Mutating a minibinder against a bacterial glycoside hydrolase family 13 N-terminal domain-containing protein

Target sequence: MKEKRNRIFLILTAFIMLALSSNCKSIVRERLEGPKIIGDGTGYIFVYDDISASEVNLAGDFNRWGPNDNGRIRKGDRFTIPFKQRPDGVWEVTVPYKENVKLPQYDHLNDDVYLEHGRRYIYKIVIDGGNKWITDPTNRSVERKPDENENSILVAP

Starting binder, 67 residues: PLPMRPSPADLDAAIAEYTADGLDPEDRALYARLTPKQQRGVRRYRYYYPDATPEQIRAFIRALLAQ

Modelled complex:
């Protein structure tokens, strides 16, 4: 009786661990494609999976790197690009192409924030107002500089 | 500078003339694989950027296909 319950418990525990491992690998593989063009071609969507972050910002060539003061995001500036956290905990933000800044789905940004077709941009993801500046974990394309931090690359066609 | 922005009601009419016939034959095949929303995105792009090269248009179509 007691030995059969211990075996069932061990089997259930192992199954749960296997399921969690498989799910984690699937999620990571699906997100290694980097920022994606939105389905109607109006802009790009950026995602960042960190349920514990309190705020997330996008910083790069397209928004004067935040802007920031000594690595701290200047909150309320017209160039800020704040992510919004989805109900599943994933952070996302969309950035329009220049011709599309007036579309209602981009009302979360000032019209001065946009991408231009055929431009190469470098960027980072900024955690908790500037506590960490990281490359985009979903984007394999990086610019490497000697003795400096790496930057993620977006070439917007 | 960009063309004057049409009213929202007139945007579909303004982009309607940018049919697949205006694309290189290879790009027509790629374009045909797009959804109607993606195709509208290509027409909008061509409306705002009438001087876009075939290479630029192709890169945009390929980005949409990579969804």
């Amino acid at each position: 009786m007691k030995e059969k319950r211990n075996r069932i418990f061990l089997i259930l525990t192992a199954f749960i661990m296997l399921a969690l491992s498989s799910n984690c690998k699937s999620i990571v593989r699906e997100r290694l494609e980097g920022p994606k063009i939105i389905g109607d071609g109006t802009g790009y969507i950026f995602v960042y999976d960190d349920i514990s972050a309190s705020e997330v910002n996008l910083a790069g060539d397209f928004n004067r790197w935040g802007p920031n003061d000594n690595g701290r995001i200047r909150k309320g500036d017209r160039f800020t690009i704040p992510f919004k956290q989805r109900p599943d905990g994933v952070w996302e933000v969309t950035v329009p192409y220049k011709e599309n800044v007036k579309l209602p789905q981009y009302d979360h940004l000032n019209d001065d924030v946009y991408l231009e077709h055929g431009r190469r941009y470098i960027y980072k993801i900024v955690i908790d107002g500037g506590n960490k500046w990281i490359t985009d974990p979903t984007n394999r394309s990086v610019e490497r500089k000697p003795d400096e931090n790496e930057n993620s690359i977006l070439v917007a066609p | 500078p960009l063309p004057m922005r049409p009213s929202p009601a007139d945007l579909d009419a303004a982009i309607a003339e940018y049919t697949a016939d205006g694309l290189d034959p290879e790009d027509r095949a790629l374009y045909a694989r797009l959804t109607p929303k993606q195709q509208r995105g290509v027409r909008r792009y061509r409306y705002y950027y009438p001087d876009a090269t075939p290479e630029q248009i192709r890169a945009f179509i390929r980005a949409l296909l990579a969804q």

The site lies mostly in the target's loops. In one patch, binder Phe60, Ala63 and Leu64 on helix 4, along with the terminal Gln67, gather around target Ile37. In the other, binder Tyr45, Tyr48 and Tyr49 cover target Glu99 and His117. Binder Arg5 and Arg44 add hydrogen bonds to the backbone of target Glu99 and Asp40, respectively. All structures and outcomes here are computed predictions, not measurements.

1. The model says A63W greatly weakens the interface relative to the starting design. Binder Ala63 rests its methyl group against target Ile37 and Pro157, and with tryptophan there the binder cannot be placed reliably. The helix probably sits too close to the target to admit an indole ring.

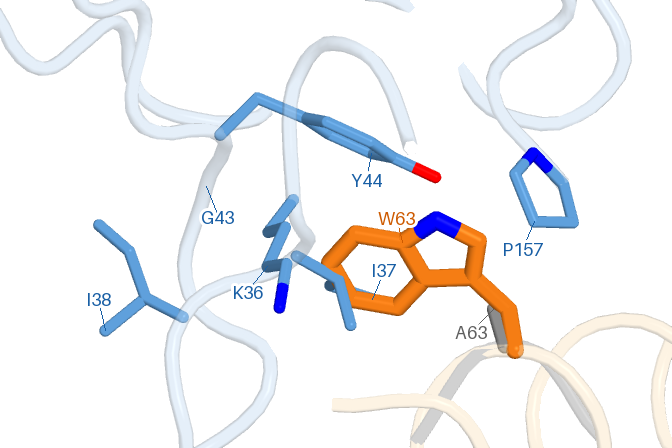
Overlay of A63W near target Ile37 and Pro157, with the old side chain gray, the new one orange and target residues blue. These views use one predicted model apiece and draw its polar contacts as dashes; the discussion ignores those that don't recur across predictions.

2. Should Y49N be adopted, the target is expected to be held more weakly. Binder Tyr49, in the loop after helix 3, hydrogen-bonds to target Glu99 and lies against both Glu99 and His117. The mutant has no dependable modelled position. Asparagine can form hydrogen bonds too, but it may lack the reach and broad surface of the ring.

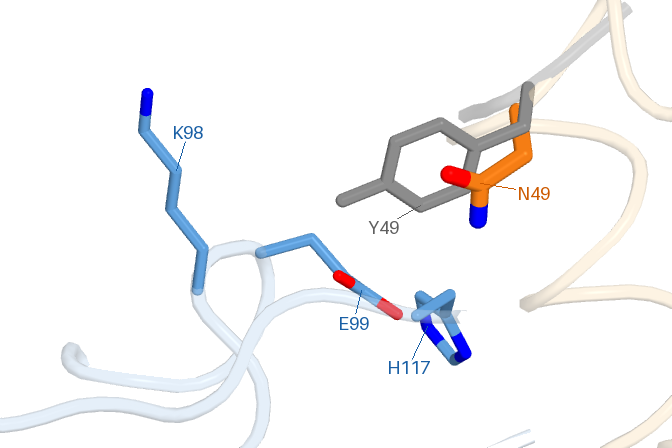
Overlay of Y49N with target Lys98, Glu99 and His117.

3. Q67R on the binder: predicted binding is down against the starting design. Gln67, the binder's last residue, leans on target Ile37, while the mutant's placement is uncertain. A longer, charged side chain may suit this hydrophobic neighbour less well than a neutral amide does.

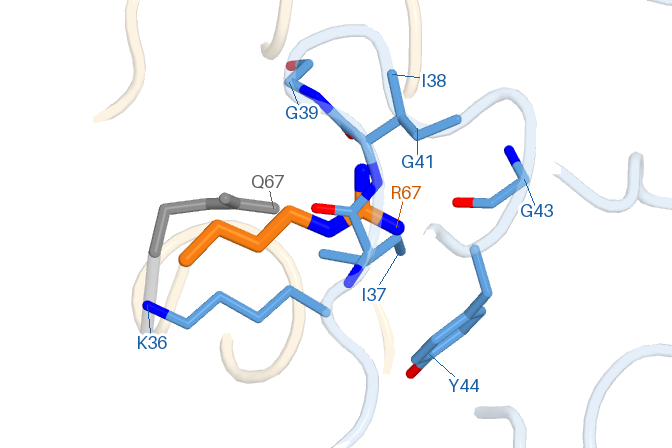
Overlay of Q67R with target Lys36, Ile37, Ile38 and Gly39.

4. Against the starting design, A63P likely loses on predicted binding. Alanine's fit against target Ile37 and Pro157 gives way to an unresolved complex. Proline lacks the backbone amide hydrogen that a helix uses, so it may distort helix 4 where it meets the target.

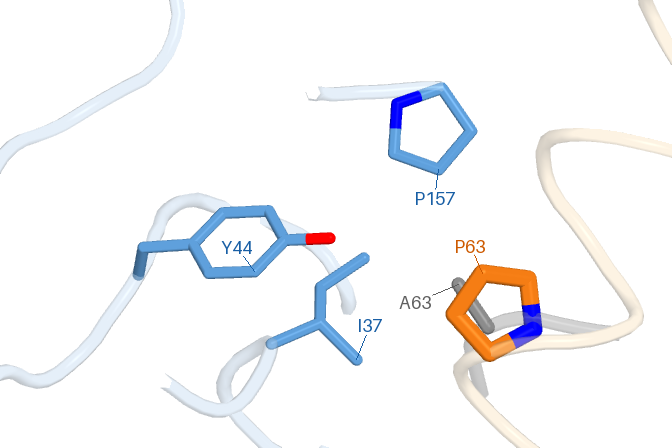
Overlay of A63P with target Ile37, Tyr44 and Pro157.

5. Modelled engagement of the target by the S7P mutant rises sharply. Binder position 7 lies in the N-terminal loop, where neither serine nor proline keeps contact with the target. Nearby binder Met4, however, now settles against target Lys98 and Glu99. Proline restricts backbone motion and may hold the loop in a shape that presents Met4. This mutant becomes the best design so far, and S7P is carried forward.

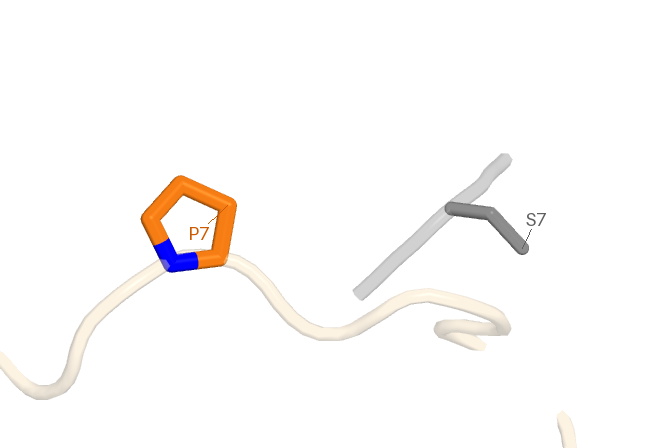
Overlay of S7P, with no target residue close enough to draw.

6. The model says G41D with A63Q greatly weakens the interface compared with the best design so far. Binder Gly41, on helix 3, grazes target Asp40, and binder Ala63 touches target Ile37. The mutant yields no trustworthy arrangement. The new aspartate could repel Asp40 and the glutamine could crowd Ile37, but their effects cannot be separated.

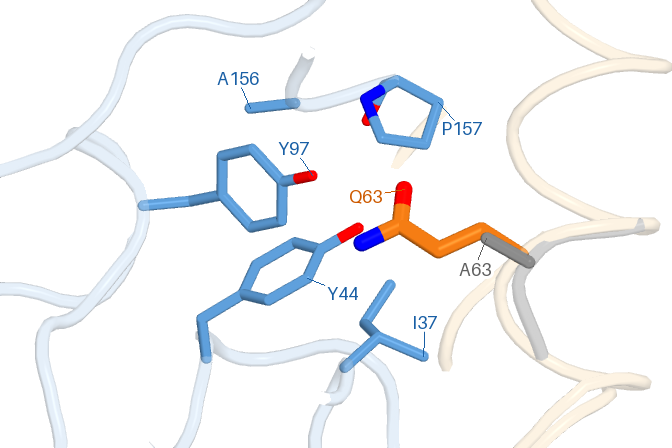
Overlay of A63Q with target Ile37, Tyr44, Tyr97 and Pro157.

7. Should A9E be adopted, the target is predicted to be held about as tightly as before. This binder loop position makes no lasting target contact with either side chain, so the added charge probably faces solvent. Ala9 stays.

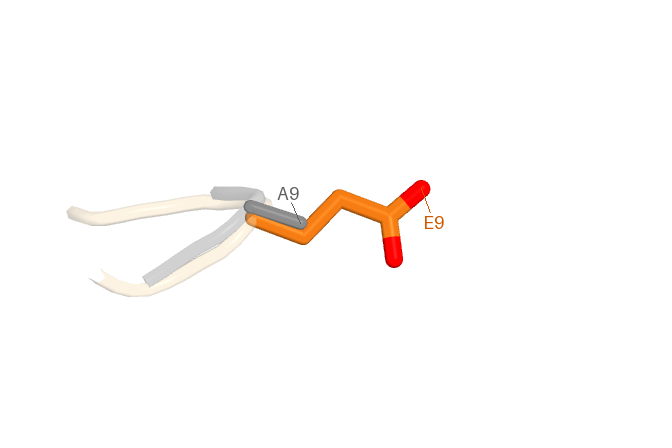
Close-up of A9E, with no target residue near enough to show.

8. F60K on the binder: computed binding is far below that of the best design so far. From helix 4, Phe60 reaches target Ile37, Gly41, Tyr97 and His117, linking the two patches. With lysine, the model cannot settle on a complex. The likely cost is trading a flat, nonpolar ring for a flexible chain whose charge is hard to bury.

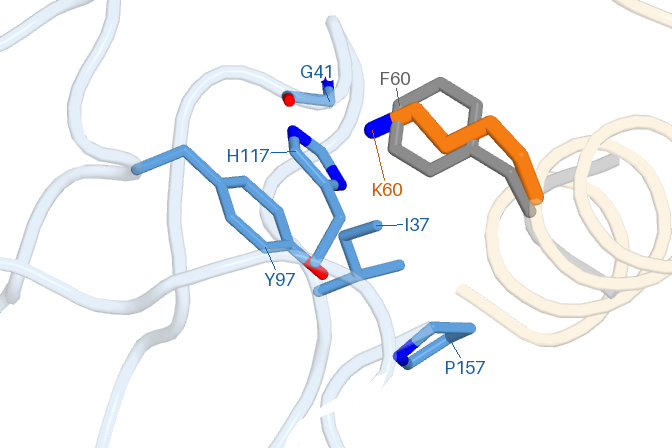
Overlay of F60K with target Ile37, Gly41, Tyr97 and His117.

9. Against the best design so far, Y49T with Q67K likely loses heavily on predicted binding. Before the change, binder Tyr49 engages target Glu99 and His117, while binder Gln67 touches target Ile37 and hydrogen-bonds to the backbone of Ile38. The mutant's contacts are too uncertain to read. Threonine may be too short, and lysine lacks glutamine's amide, so either mutation or both could be responsible.

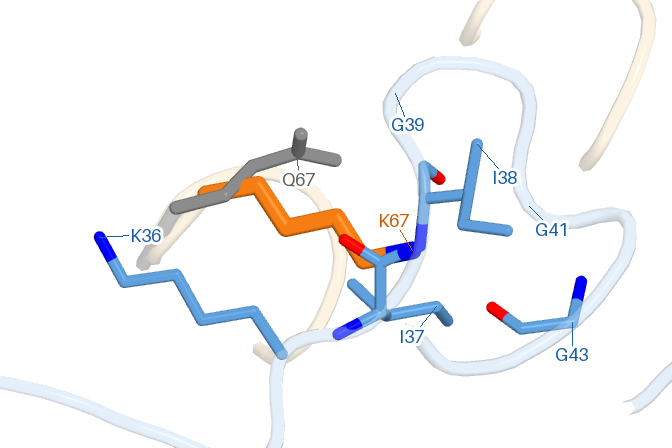
Overlay of Q67K with target Lys36, Ile37, Ile38 and Gly39.

10. Predicted engagement of the target by the R28K mutant is essentially unchanged. The swap preserves a positive charge on binder helix 2, where neither residue has a persistent target contact. The best design so far keeps Arg28.

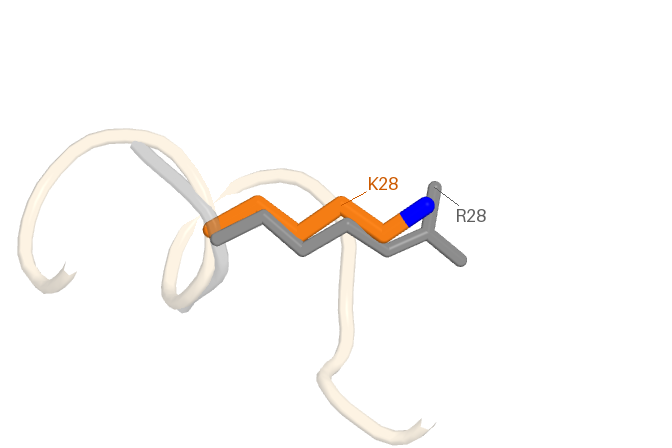
Close-up of R28K, with no target residue within drawing range.

11. The model says Y48R with Y49P severely weakens the interface. Binder Tyr48, at the end of helix 3, lies against target Glu99, and Tyr49 adds its hydrogen bond to Glu99 and its contact with target His117. No reliable binding geometry emerges for the mutant. Arginine might in principle pair with glutamate, but losing both rings and constraining the backbone probably outweighs any such attraction.

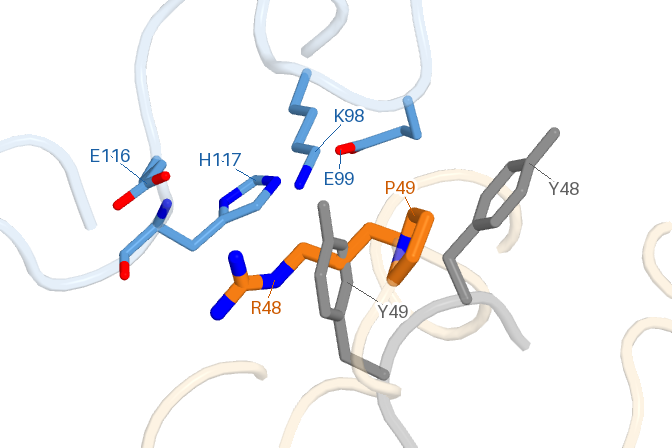
Overlay of Y48R and Y49P with target Lys98, Glu99, Glu116 and His117.

12. Should R44T and Y45R be adopted, the target is expected to be held more weakly. On binder helix 3, Thr44 loses the hydrogen bond that arginine makes to the backbone of target Asp40. Arg45 keeps tyrosine's contact with target His117 and adds a hydrogen bond to it, and binder Pro1 now meets target Glu116. These gains apparently do not repay the loss of Arg44, the Tyr45 ring, or both.

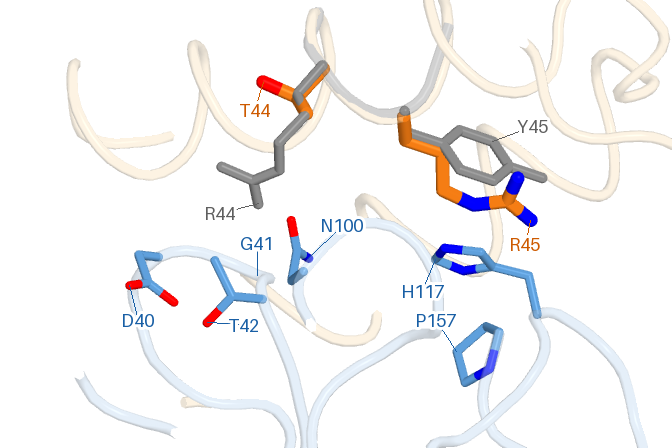
Close-up of R44T and Y45R with target Asp40, Gly41, Thr42 and His117.

13. Y49L and A59L on the binder: predicted binding is about level with the best design so far. Leu49 still touches target His117 but gives up Glu99, and binder Met4 loses target Lys98. On helix 4, residue 59 only brushes target Pro157 as either alanine or leucine. Hydrophobic bulk at position 49 may therefore matter more than the hydrogen bond, although compensation by Leu59 cannot be excluded. Neither mutation is kept.

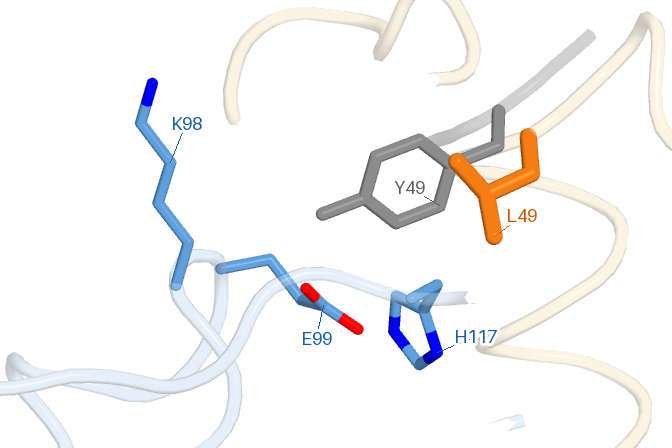
Close-up of Y49L with target Lys98, Glu99 and His117.

14. Against the best design so far, Q38I with A63L likely loses by a wide margin in modelled binding. Binder Gln38, on helix 3, skims target Gly39, and binder Ala63 sits against target Ile37. The mutant cannot be positioned with confidence. Crowding by leucine would agree with the earlier results at position 63, but Q38I may contribute too.

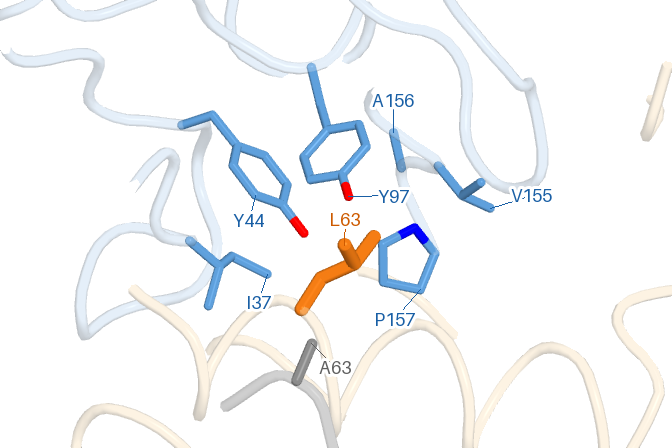
Overlay of A63L with target Ile37, Tyr44, Tyr97 and Pro157.

15. Predicted engagement of the target by the mutant carrying D27N and R28K strengthens. Both positions are on binder helix 2 and lack stable target contacts before and after, so the contacts do not explain the gain. Since R28K alone makes little difference, removing the negative charge at position 27 may be what helps, by itself or together with Lys28. Both mutations join the best design so far.

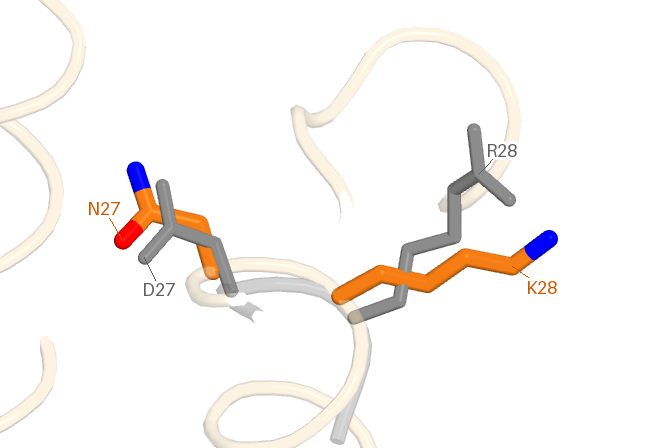
Close-up of D27N and R28K, with no target residue close enough to draw.

16. The model says D51E leaves the interface about as strong as it is. Glutamate keeps the charge and adds a methylene group at a binder loop position where neither residue consistently meets the target. Asp51 stays.

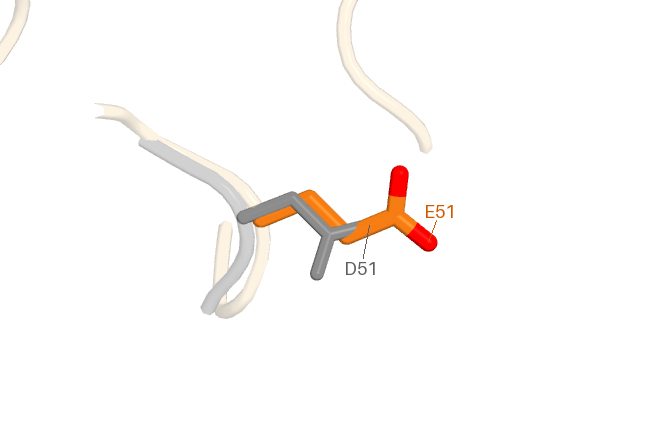
Close-up of D51E, with no target residue near enough to show.

The best design overall is mutant 15, which carries S7P, D27N and R28K. Its interface is modelled with confidence, and its predicted binding is far better than that of the starting design.

Final sequence: PLPMRPPPADLDAAIAEYTADGLDPENKALYARLTPKQQRGVRRYRYYYPDATPEQIRAFIRALLAQ

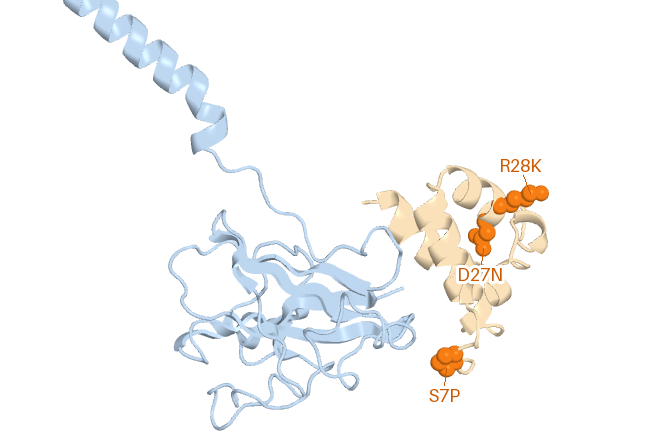
The whole final complex, with the target pale blue, the binder pale orange and the side chains changed by S7P, D27N and R28K as orange spheres.

The predictions favor a binder that covers target Ile37 closely with helix 4. That means an aromatic Phe60 that also reaches target Tyr97 and His117, a small, helix-friendly Ala63 and a nonpolar Leu64. A neutral Gln67 completes the patch, hydrogen-bonding to the backbone of target Gly39 in the final design. Around target Glu99 and His117, the predictions favor binder Tyr45, Tyr48 and Tyr49, though leucine at 49 is tolerated alongside A59L. Binder Arg44 and Lys37 engage target Asp40, and binder Met4 covers target Lys98 and Glu99.

The predictions disfavor bulk or proline at binder position 63, positive charge at 60 or 67, short polar residues at 49, and the paired replacements tried at 44 and 45 or at 48 and 49. They favor keeping these contact residues and adjusting positions outside the interface, with proline at 7 in the N-terminal loop and Asn27 with Lys28 on helix 2.